The target is bacterial large ribosomal subunit protein bL17.

Target sequence: MRHNNSGRRLGRTTSHRIAMFRNMVTSLLNHERIVTTDAKAKEIRSVAEKMITLGKRGDLHAHRQAAAYIREKSVVTKLFSTIAPRYKDRAGGYTRIIKLGQRLGDAASLSVIELVEEAAPQQS

Starting antibody Fv, numbered sequentially along each chain: VH: EVTLKESGPALVKPTQTLTLTCTFSGFDIAKGDLKAGWIRQPPGKALEWLANIRSSDRKHYNPSLKNRLTISKDTSKNQVVLTMTNMDPVDTATYYCARDEDVAFRVWGQGTMVTVSS VL: DIQMTQSPSSLSASVGDRVTITCLASEDIMLLLAWYQQKPGKAPKLLIYAAVILKSGVPSRFSGSGSGTDYTLTISSLQPEDFATYYCQQSFSSAYTFGGGTKVEIK

Here is the predicted structure of the unmutated complex.
């Protein structure tokens, strides 16, 4: 009884939501900033921060876990070689959500989610 | 209220280096979450983004000009500084500084006209 | 680099007309687009940020729409003070780009 509707219909819906969140997390790590609804920003924040924690570990198991989630190999490379080293001295809170307001028409509440700024490595 | 004012030379000879400063009033760039940029506009032409700097000292440059541009901040003078090398007559433009708040340039200076000629 | 193609480059319209300006990005910019108004001899002024959010103090006849690569600024009823050049600008990549501008002239 309790698995009847949840197993089949919720499984397909969950699969579509998982794919959407994987795409969003991949985009956030690749571009370091995206605009989305408040609810979606909150959902992907914890996943994105877990990915950065994996990048900070840097071992083979962490790399495999990140590659299983992130859609693009180049973004996995960026995570481990560029993003994670940026936060080596930070214990957490690698993202922030900034509320932007409501759009006209449907009144959807929008936020930007972005990677927190840390001191840049010396570049020249 | 945050305001920005550009300053620098009105005339520059070809090949010389241009240095422009953007002075912030009403915002302490040493303490606040700074995102600032430089944008230029040749007479009668479109806006062109040049560079951004953040309080973390992260910098980004227009790729077509990156070898000629340096952006920095001087927190003791509350200024953001742009240096552009090897000036050419095609670089004649009004130069703006602006403060990026989250996702857009919300506060702009009035601009300073720089003419490059012999 | 993300190219921003803005159209039309100029238009003439009468007071009260609905005006539509479009901006096409070369790749998905995830709503990270701003619209600016610039009057002759003046600095640009922000109208709309995050593609769809009206800046406080901007008249409600201005609106933004779009997603992905296609974005639109609409002026629902053009007023005499809306004579200006309008620019879109993406802030999605680390290298910001502006559109080429749209000059709006009143007939």
């Amino acid at each position: 009884m309790r698995h009847n509707n949840s197993g089949r219909r919720l499984g397909r819906t969950t699969s579509h939501r998982i794919a959407m969140f994987r795409n969003m997390v991949t985009s956030l790590l690749n571009h370091e900033r995206i605009v989305t609804t408040d609810a979606k920003a909150k959902e992907i924040r914890s996943v994105a921060e877990k990915m950065i924690t994996l990048g900070k570990r840097g071992d083979l198991h962490a790399h495999r876990q990140a590659a299983a989630y992130i859609r693009e190999k180049s973004v996995v490379t960026k995570l481990f070689s560029t993003i994670a080293p940026r936060y080596k001295d930070r214990a957490g809170g690698y993202t922030r959500i900034i509320k932007l307001g409501q759009r006209l028409g449907d009144a959807a509440s929008l936020s930007v989610i972005e990677l927190v700024e840390e001191a840049a490595p010396q570049q020249s | 209220e945050v305001t920005l004012k550009e300053s620098g030379p009105a005339l520059v000879k070809p090949t010389q280096t241009l240095t422009l400063t953007c002075t912030f009033s009403g915002f302490d760039i040493a303490k606040g979450d700074l995102k600032a940029g430089w944008i230029r506009q040749p007479p009668g032409k479109a806006l062109e983004w040049l560079a951004n700097i953040r309080s973390s000292d992260r910098k980004h440059y227009n790729p077509s000009l990156k070898n000629r541009l340096t952006i920095s901040k001087d927190t003791s003078k509350n200024q953001v500084v742009l240096t552009m090398t090897n000036m050419d007559p095609v670089d004649t433009a009004t130069y703006y500084c602006a403060r990026d708040e989250d996702v857009a340039f919300r506060v702009w200076g009035q601009g300073t006209m720089v003419t490059v000629s012999s | 680099d993300i190219q921003m193609t803005q159209s039309p480059s100029s238009l003439s319209a009468s007071v009260g007309d609905r005006v539509t300006i479009t901006c096409l990005a070369s790749e998905d910019i995830m709503l990270l687009l701003a619209w600016y108004q610039q009057k002759p001899g003046k600095a640009p002024k922000l109208l709309i940020y995050a593609a769809v959010i009206l800046k406080s103090g901007v008249p409600s006849r201005f609106s933004g729409s779009g997603s992905g690569t296609d974005y639109t600024l609409t002026i629902s009823s053009l007023q005499p003070e809306d004579f200006a050049t309008y620019y879109c600008q993406q802030s999605f990549s680390s290298a910001y780009t502006f559109g080429g501008g749209t000059k709006v002239e009143i007939k």

All structures and changes in binding described here were predicted by computation, and none was measured.

The first mutant combined VH Arg58 to Gln with VL Ala50 to Val. The arginine, in CDR-H2, formed a salt bridge with target Glu117, while the alanine, in CDR-L2, grazed target Leu100. The pair was predicted to impair binding severely, and no reliable pose emerged. Lost charge pairing or crowding by the valine could each have been responsible.

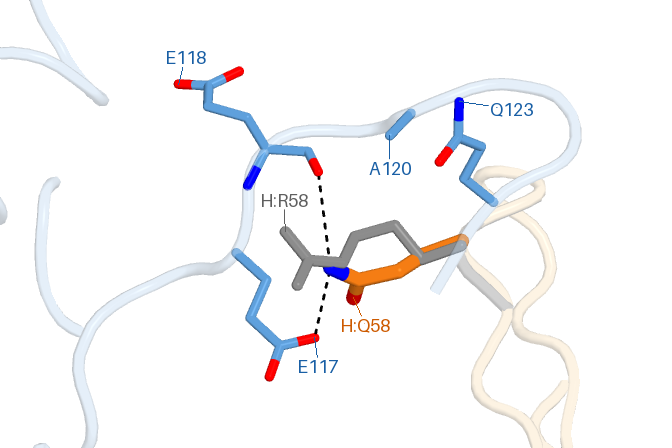
VH Arg58 to Gln near target Glu117, Glu118, Ala120 and Gln123, with the old binder overlaid on the new pose (old side chain gray, new one orange, target residues blue). Dashes in these pictures mark polar contacts in a single prediction; some don't hold up in repeat predictions, and the text doesn't count them.

Next came VL Met30 to Thr and VL Ser91 to Asp. The methionine rested on target Ile34, and the serine hydrogen-bonded through its backbone to target Arg33. Predicted binding was essentially unchanged, so the parent sequence stayed. The aspartate formed a salt bridge with target Arg33, but the threonine only brushed target Val35, so a gain may have offset a loss.

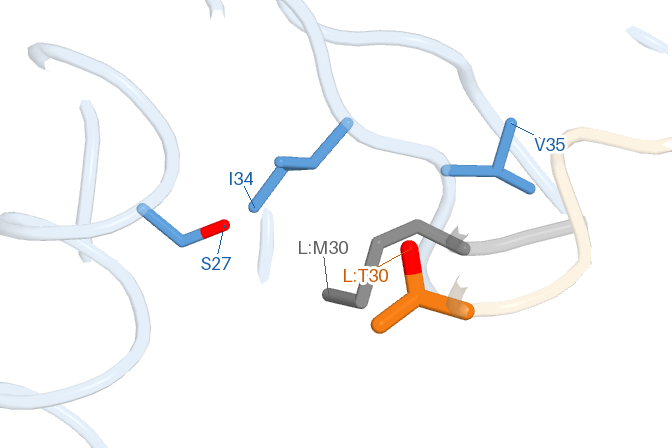
VL Met30 to Thr, with target Ser27, Ile34 and Val35.

VL Leu31 to Thr was paired with VL Tyr49 to Trp. The leucine lay against target Val35, and the framework tyrosine touched target Leu100 and hydrogen-bonded to its backbone. These edits were predicted to impair binding greatly, leaving no trustworthy pose. Threonine offers less nonpolar surface and tryptophan lacks the tyrosine hydroxyl, so either could have hurt.

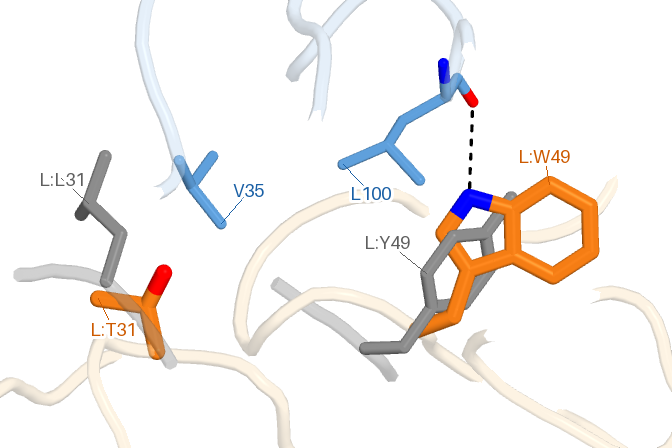
VL Tyr49 to Trp and VL Leu31 to Thr, with target Val35 and Leu100.

VH Arg58 to Phe and VL Leu32 to Lys replaced, respectively, the partner of target Glu117 and a CDR-L1 residue touching target Arg33 and Val35. A large impairment of binding was predicted. The pose was too uncertain to read, but removing a salt bridge and placing a positive charge beside a target arginine were both plausible costs.

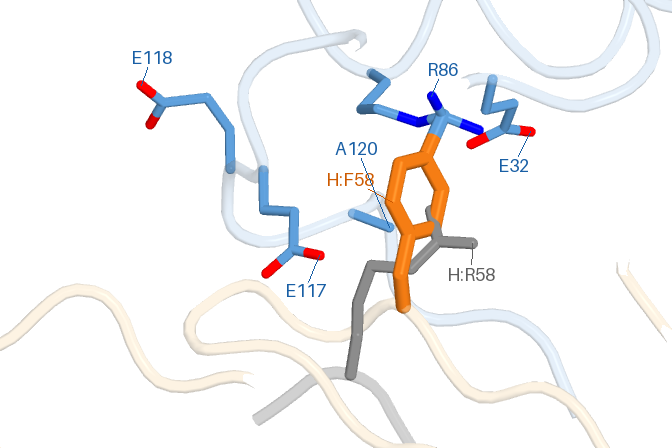
VH Arg58 to Phe, with target Glu32, Arg86, Glu117, Glu118 and Ala120.

VH His60 to Phe changed a CDR-H2 residue that had no consistent target contact. This single edit was predicted to improve binding greatly, and the mutant became the parent sequence. The phenylalanine made no steady contact either. Elsewhere, VH Ser56 settled against target Glu117, VH Arg58 gained a salt bridge to target Glu32, and VH Asp100 gained one to target Arg33, while some packing on target Glu117 and Ile98 was lost. The effect was probably indirect, perhaps through the seating of nearby loops.

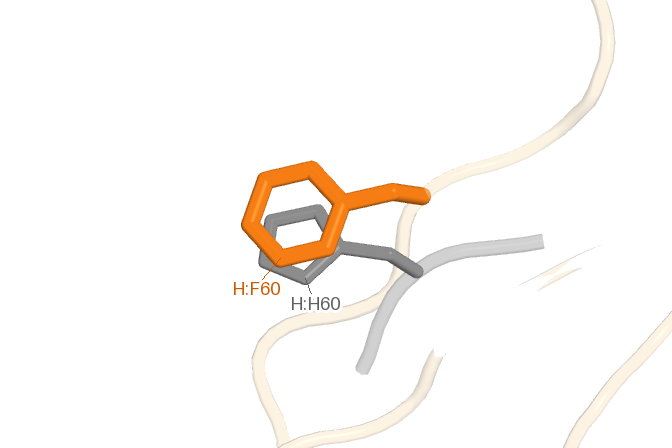
VH His60 to Phe, with no target residue near enough to draw.

On that background, VL Leu32 to Phe was tried with VL Ala50 to Met. The leucine now lay along target Arg33, Ile34 and Val35, and the alanine touched target Val35. The combination was predicted to impair binding sharply, and the binder could not be placed reliably. Both side chains grew, which suggested limited room along this target strand.

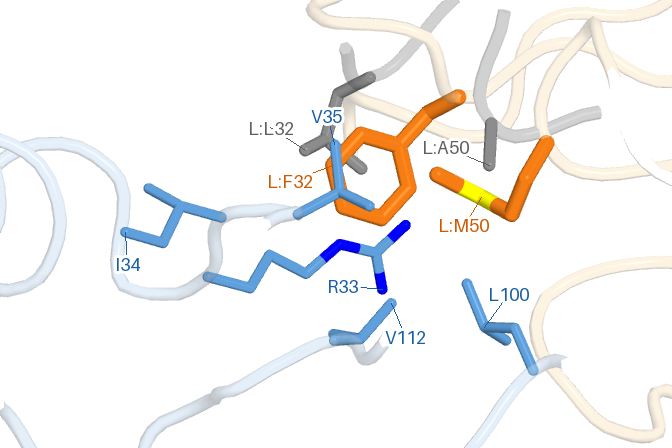
VL Leu32 to Phe and VL Ala50 to Met, with target Arg33, Ile34, Val35, Leu100 and Val112.

Another mutant carried VH Arg58 to Asn and VH Asp102 to Trp. The arginine bridged target Glu32 and Glu117, close to the like charge of target Arg86, and the CDR-H3 aspartate touched target Leu100. Binding was predicted to be heavily impaired. The tryptophan reached target Arg96, Ile98 and Glu114 and made a backbone hydrogen bond to target Arg33, but the asparagine held no steady contact. VH Asp100 and VL Ser91 also lost their bonds to target Arg33. The added packing apparently could not replace these polar interactions.

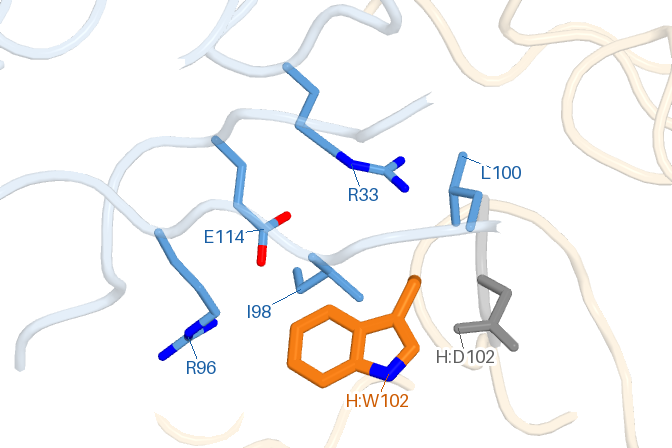
VH Asp102 to Trp, with target Arg33, Arg96, Ile98, Leu100 and Glu114.

VL Ala50 to Ile, made alone, enlarged the side chain facing target Val35. It was predicted to impair binding drastically and gave no dependable pose. Crowding was the likely cause, consistent with the earlier mutants carrying valine or methionine here.

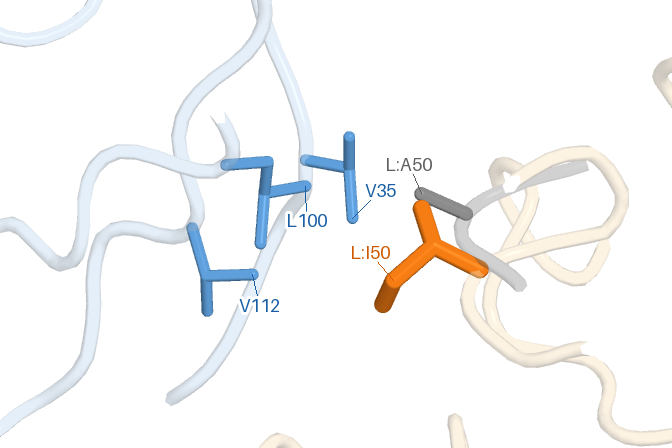
VL Ala50 to Ile, with target Val35, Leu100 and Val112.

VL Met30 to Gly came with VL Ile53 to Thr. The methionine touched target Ile34 and shared a backbone hydrogen bond with target Val35, while the isoleucine covered target Leu100, Gly101 and Leu110. The edits were predicted to impair binding. The pose shifted, leaving the glycine just grazing target Val35 and the threonine touching only target Leu100, and VL Tyr49 lost its hydrogen bond. Reduced nonpolar packing probably loosened the fit.

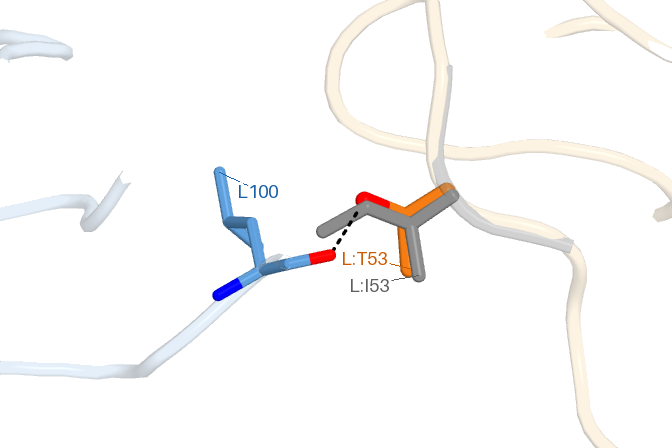
VL Ile53 to Thr beside target Leu100, with the old binder overlaid on the new pose.

VL Met30 to Leu and VL Leu32 to Tyr altered CDR-L1 residues that together lay along target Arg33, Ile34 and Val35. The prediction was strongly impaired binding, without a credible pose. As in the mutant with phenylalanine at VL position 32, the ring may have been too bulky, although neither mutant isolated it.

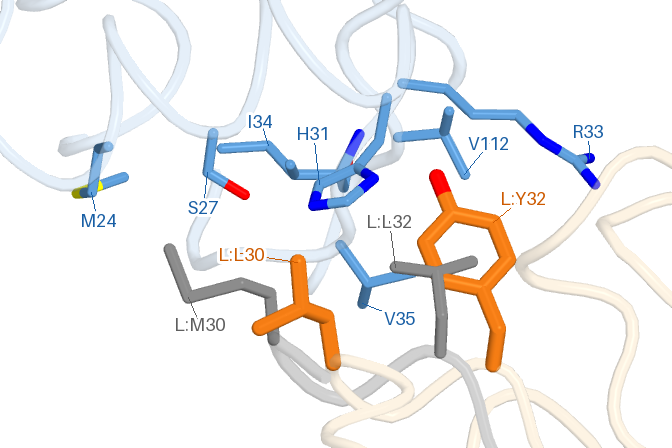
VL Leu32 to Tyr and VL Met30 to Leu, with target residues including Arg33, Ile34 and Val35.

VH Ser56 to Thr was combined with VL Ile53 to Leu. The serine hydrogen-bonded to target Glu117, and the isoleucine sat on target Leu100, Gly101 and Leu110. Together they were predicted to improve binding, and both edits entered the parent sequence. The threonine kept the serine's contacts, while the leucine additionally reached target Gln102 and Arg103. The backbone of VL Gly64 also bonded to target Arg103. Leucine's different branching may have suited this strand, though the credit could not be divided.

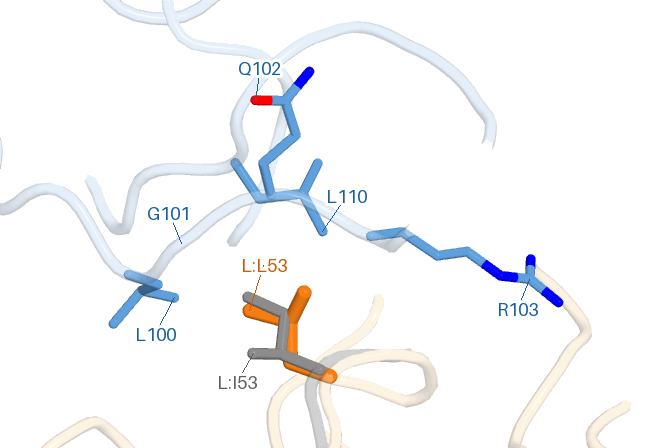
VL Ile53 to Leu, with target Leu100, Gly101, Gln102, Arg103 and Leu110.

VH Asp100 to Glu and VL Phe92 to Leu followed. The aspartate paired with target Arg33, and the CDR-L3 phenylalanine leaned on Ser27 and His31 in a target helix. This mutant was predicted to improve binding and became the parent sequence. The glutamate kept the salt bridge, and the leucine still touched target His31. VH Val103 now met target Val35, and VL Leu31 met target Leu110. A longer acid, a smaller hydrophobe, or both may have let the loops settle closer.

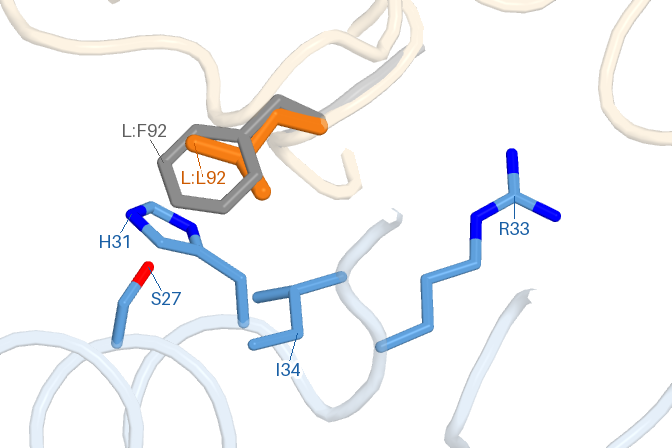
VL Phe92 to Leu, with target Ser27, His31, Arg33 and Ile34.

VL Ser91 to Phe was then made with VL Leu92 to Phe. The serine's backbone bonded to target Arg33, and the leucine touched target His31. Impaired binding was predicted. Both contacts survived, but those just gained by VH Val103 and VL Leu31 disappeared, suggesting that bulk in CDR-L3 held neighboring loops away.

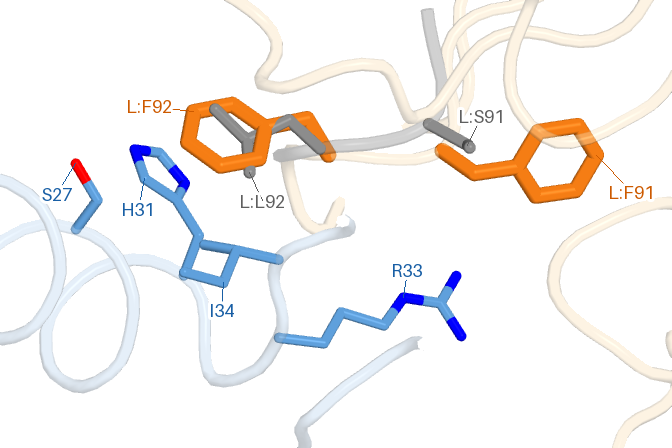
VL Leu92 to Phe and VL Ser91 to Phe, with target Ser27, His31, Arg33 and Ile34.

VL Val52 to Leu lengthened a side chain resting on target Arg103. It made no appreciable difference to predicted binding and was not kept. The leucine also reached target Leu110, and the contacts did not explain why that brought no benefit.

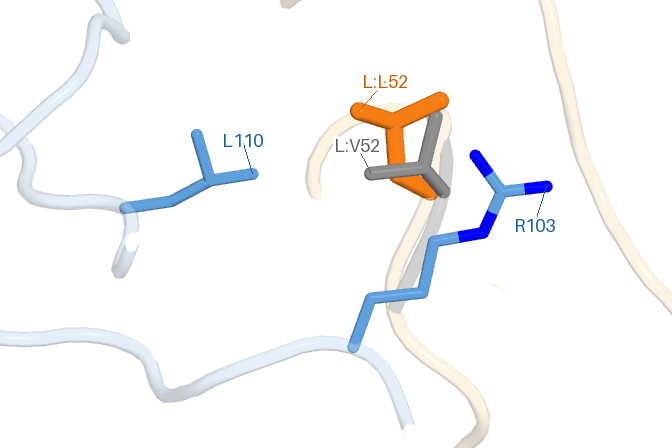
VL Val52 to Leu, with target Arg103 and Leu110.

VL Met30 to His was tested with VL Leu54 to Tyr. The methionine now touched target Met24, Ser27 and Ile34 and retained its backbone bond to target Val35, while the leucine had no regular contact. Predicted binding stayed about level, and the parent sequence was retained. The histidine kept the backbone bond and hydrogen-bonded to target Ser27, and the tyrosine reached target Leu104. These and other gains may have been offset by lost packing on target Met24 and between VH Val103 and target Val35.

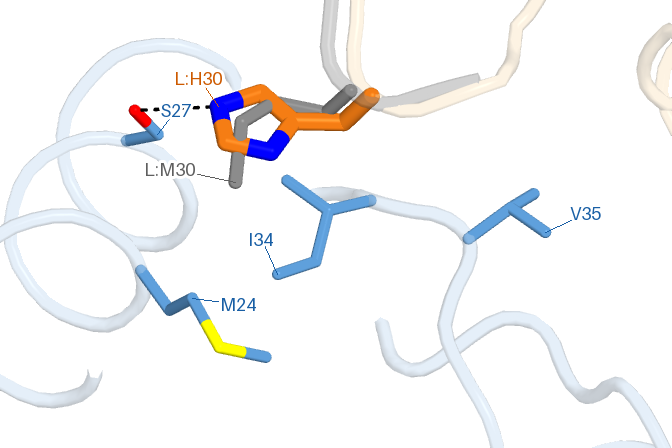
VL Met30 to His, with target Met24, Ser27, Ile34 and Val35.

The best design carried VH Ser56 to Thr, VH His60 to Phe, VH Asp100 to Glu, VL Ile53 to Leu and VL Phe92 to Leu. Together these were predicted to improve binding greatly over the start, with a confidently modelled interface.

Final sequence: VH: EVTLKESGPALVKPTQTLTLTCTFSGFDIAKGDLKAGWIRQPPGKALEWLANIRSTDRKFYNPSLKNRLTISKDTSKNQVVLTMTNMDPVDTATYYCAREEDVAFRVWGQGTMVTVSS VL: DIQMTQSPSSLSASVGDRVTITCLASEDIMLLLAWYQQKPGKAPKLLIYAAVLLKSGVPSRFSGSGSGTDYTLTISSLQPEDFATYYCQQSLSSAYTFGGGTKVEIK

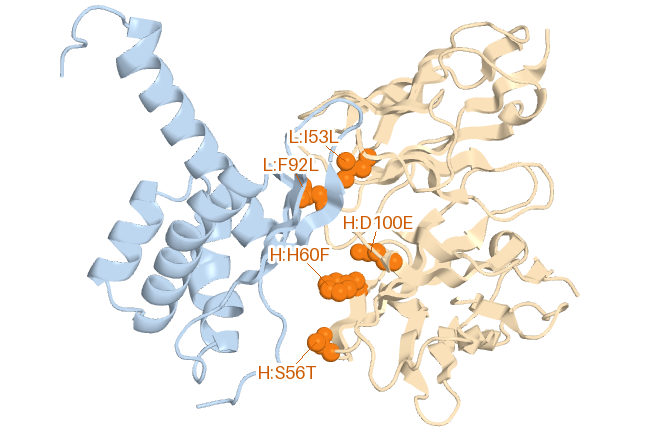
The whole final complex, with the target pale blue, the binder pale orange and side chains that differ from the start as orange spheres.

Overall, the predictions favored charge pairing from VH: Asp33 with target Arg96, Lys35 with target Glu114, Glu100 with target Arg33, and Arg58 with target Glu32 and Glu117, the latter also held by VH Arg54 and Thr56. They also favored phenylalanine over histidine at VH position 60, outside the direct contacts.

From VL, they favored medium-sized nonpolar side chains: Met30, Leu31 and Leu32 along target Arg33 through Val35, Leu53 across target Leu100 through Arg103, and Leu92 against target His31. Hydrogen bonds from VL Tyr49 to the backbone of target Leu100 and from the VL Ser91 backbone to target Arg33 accompanied that packing, while VL positions 30 and 52 tolerated some variation.

The clearest thing to avoid was enlarging VL Ala50. On the weaker evidence of paired edits, the predictions also disfavored replacing VH Arg58, putting a ring or positive charge at VL position 32, using threonine at VL position 31 or 53, and filling VL positions 91 and 92 with aromatic side chains.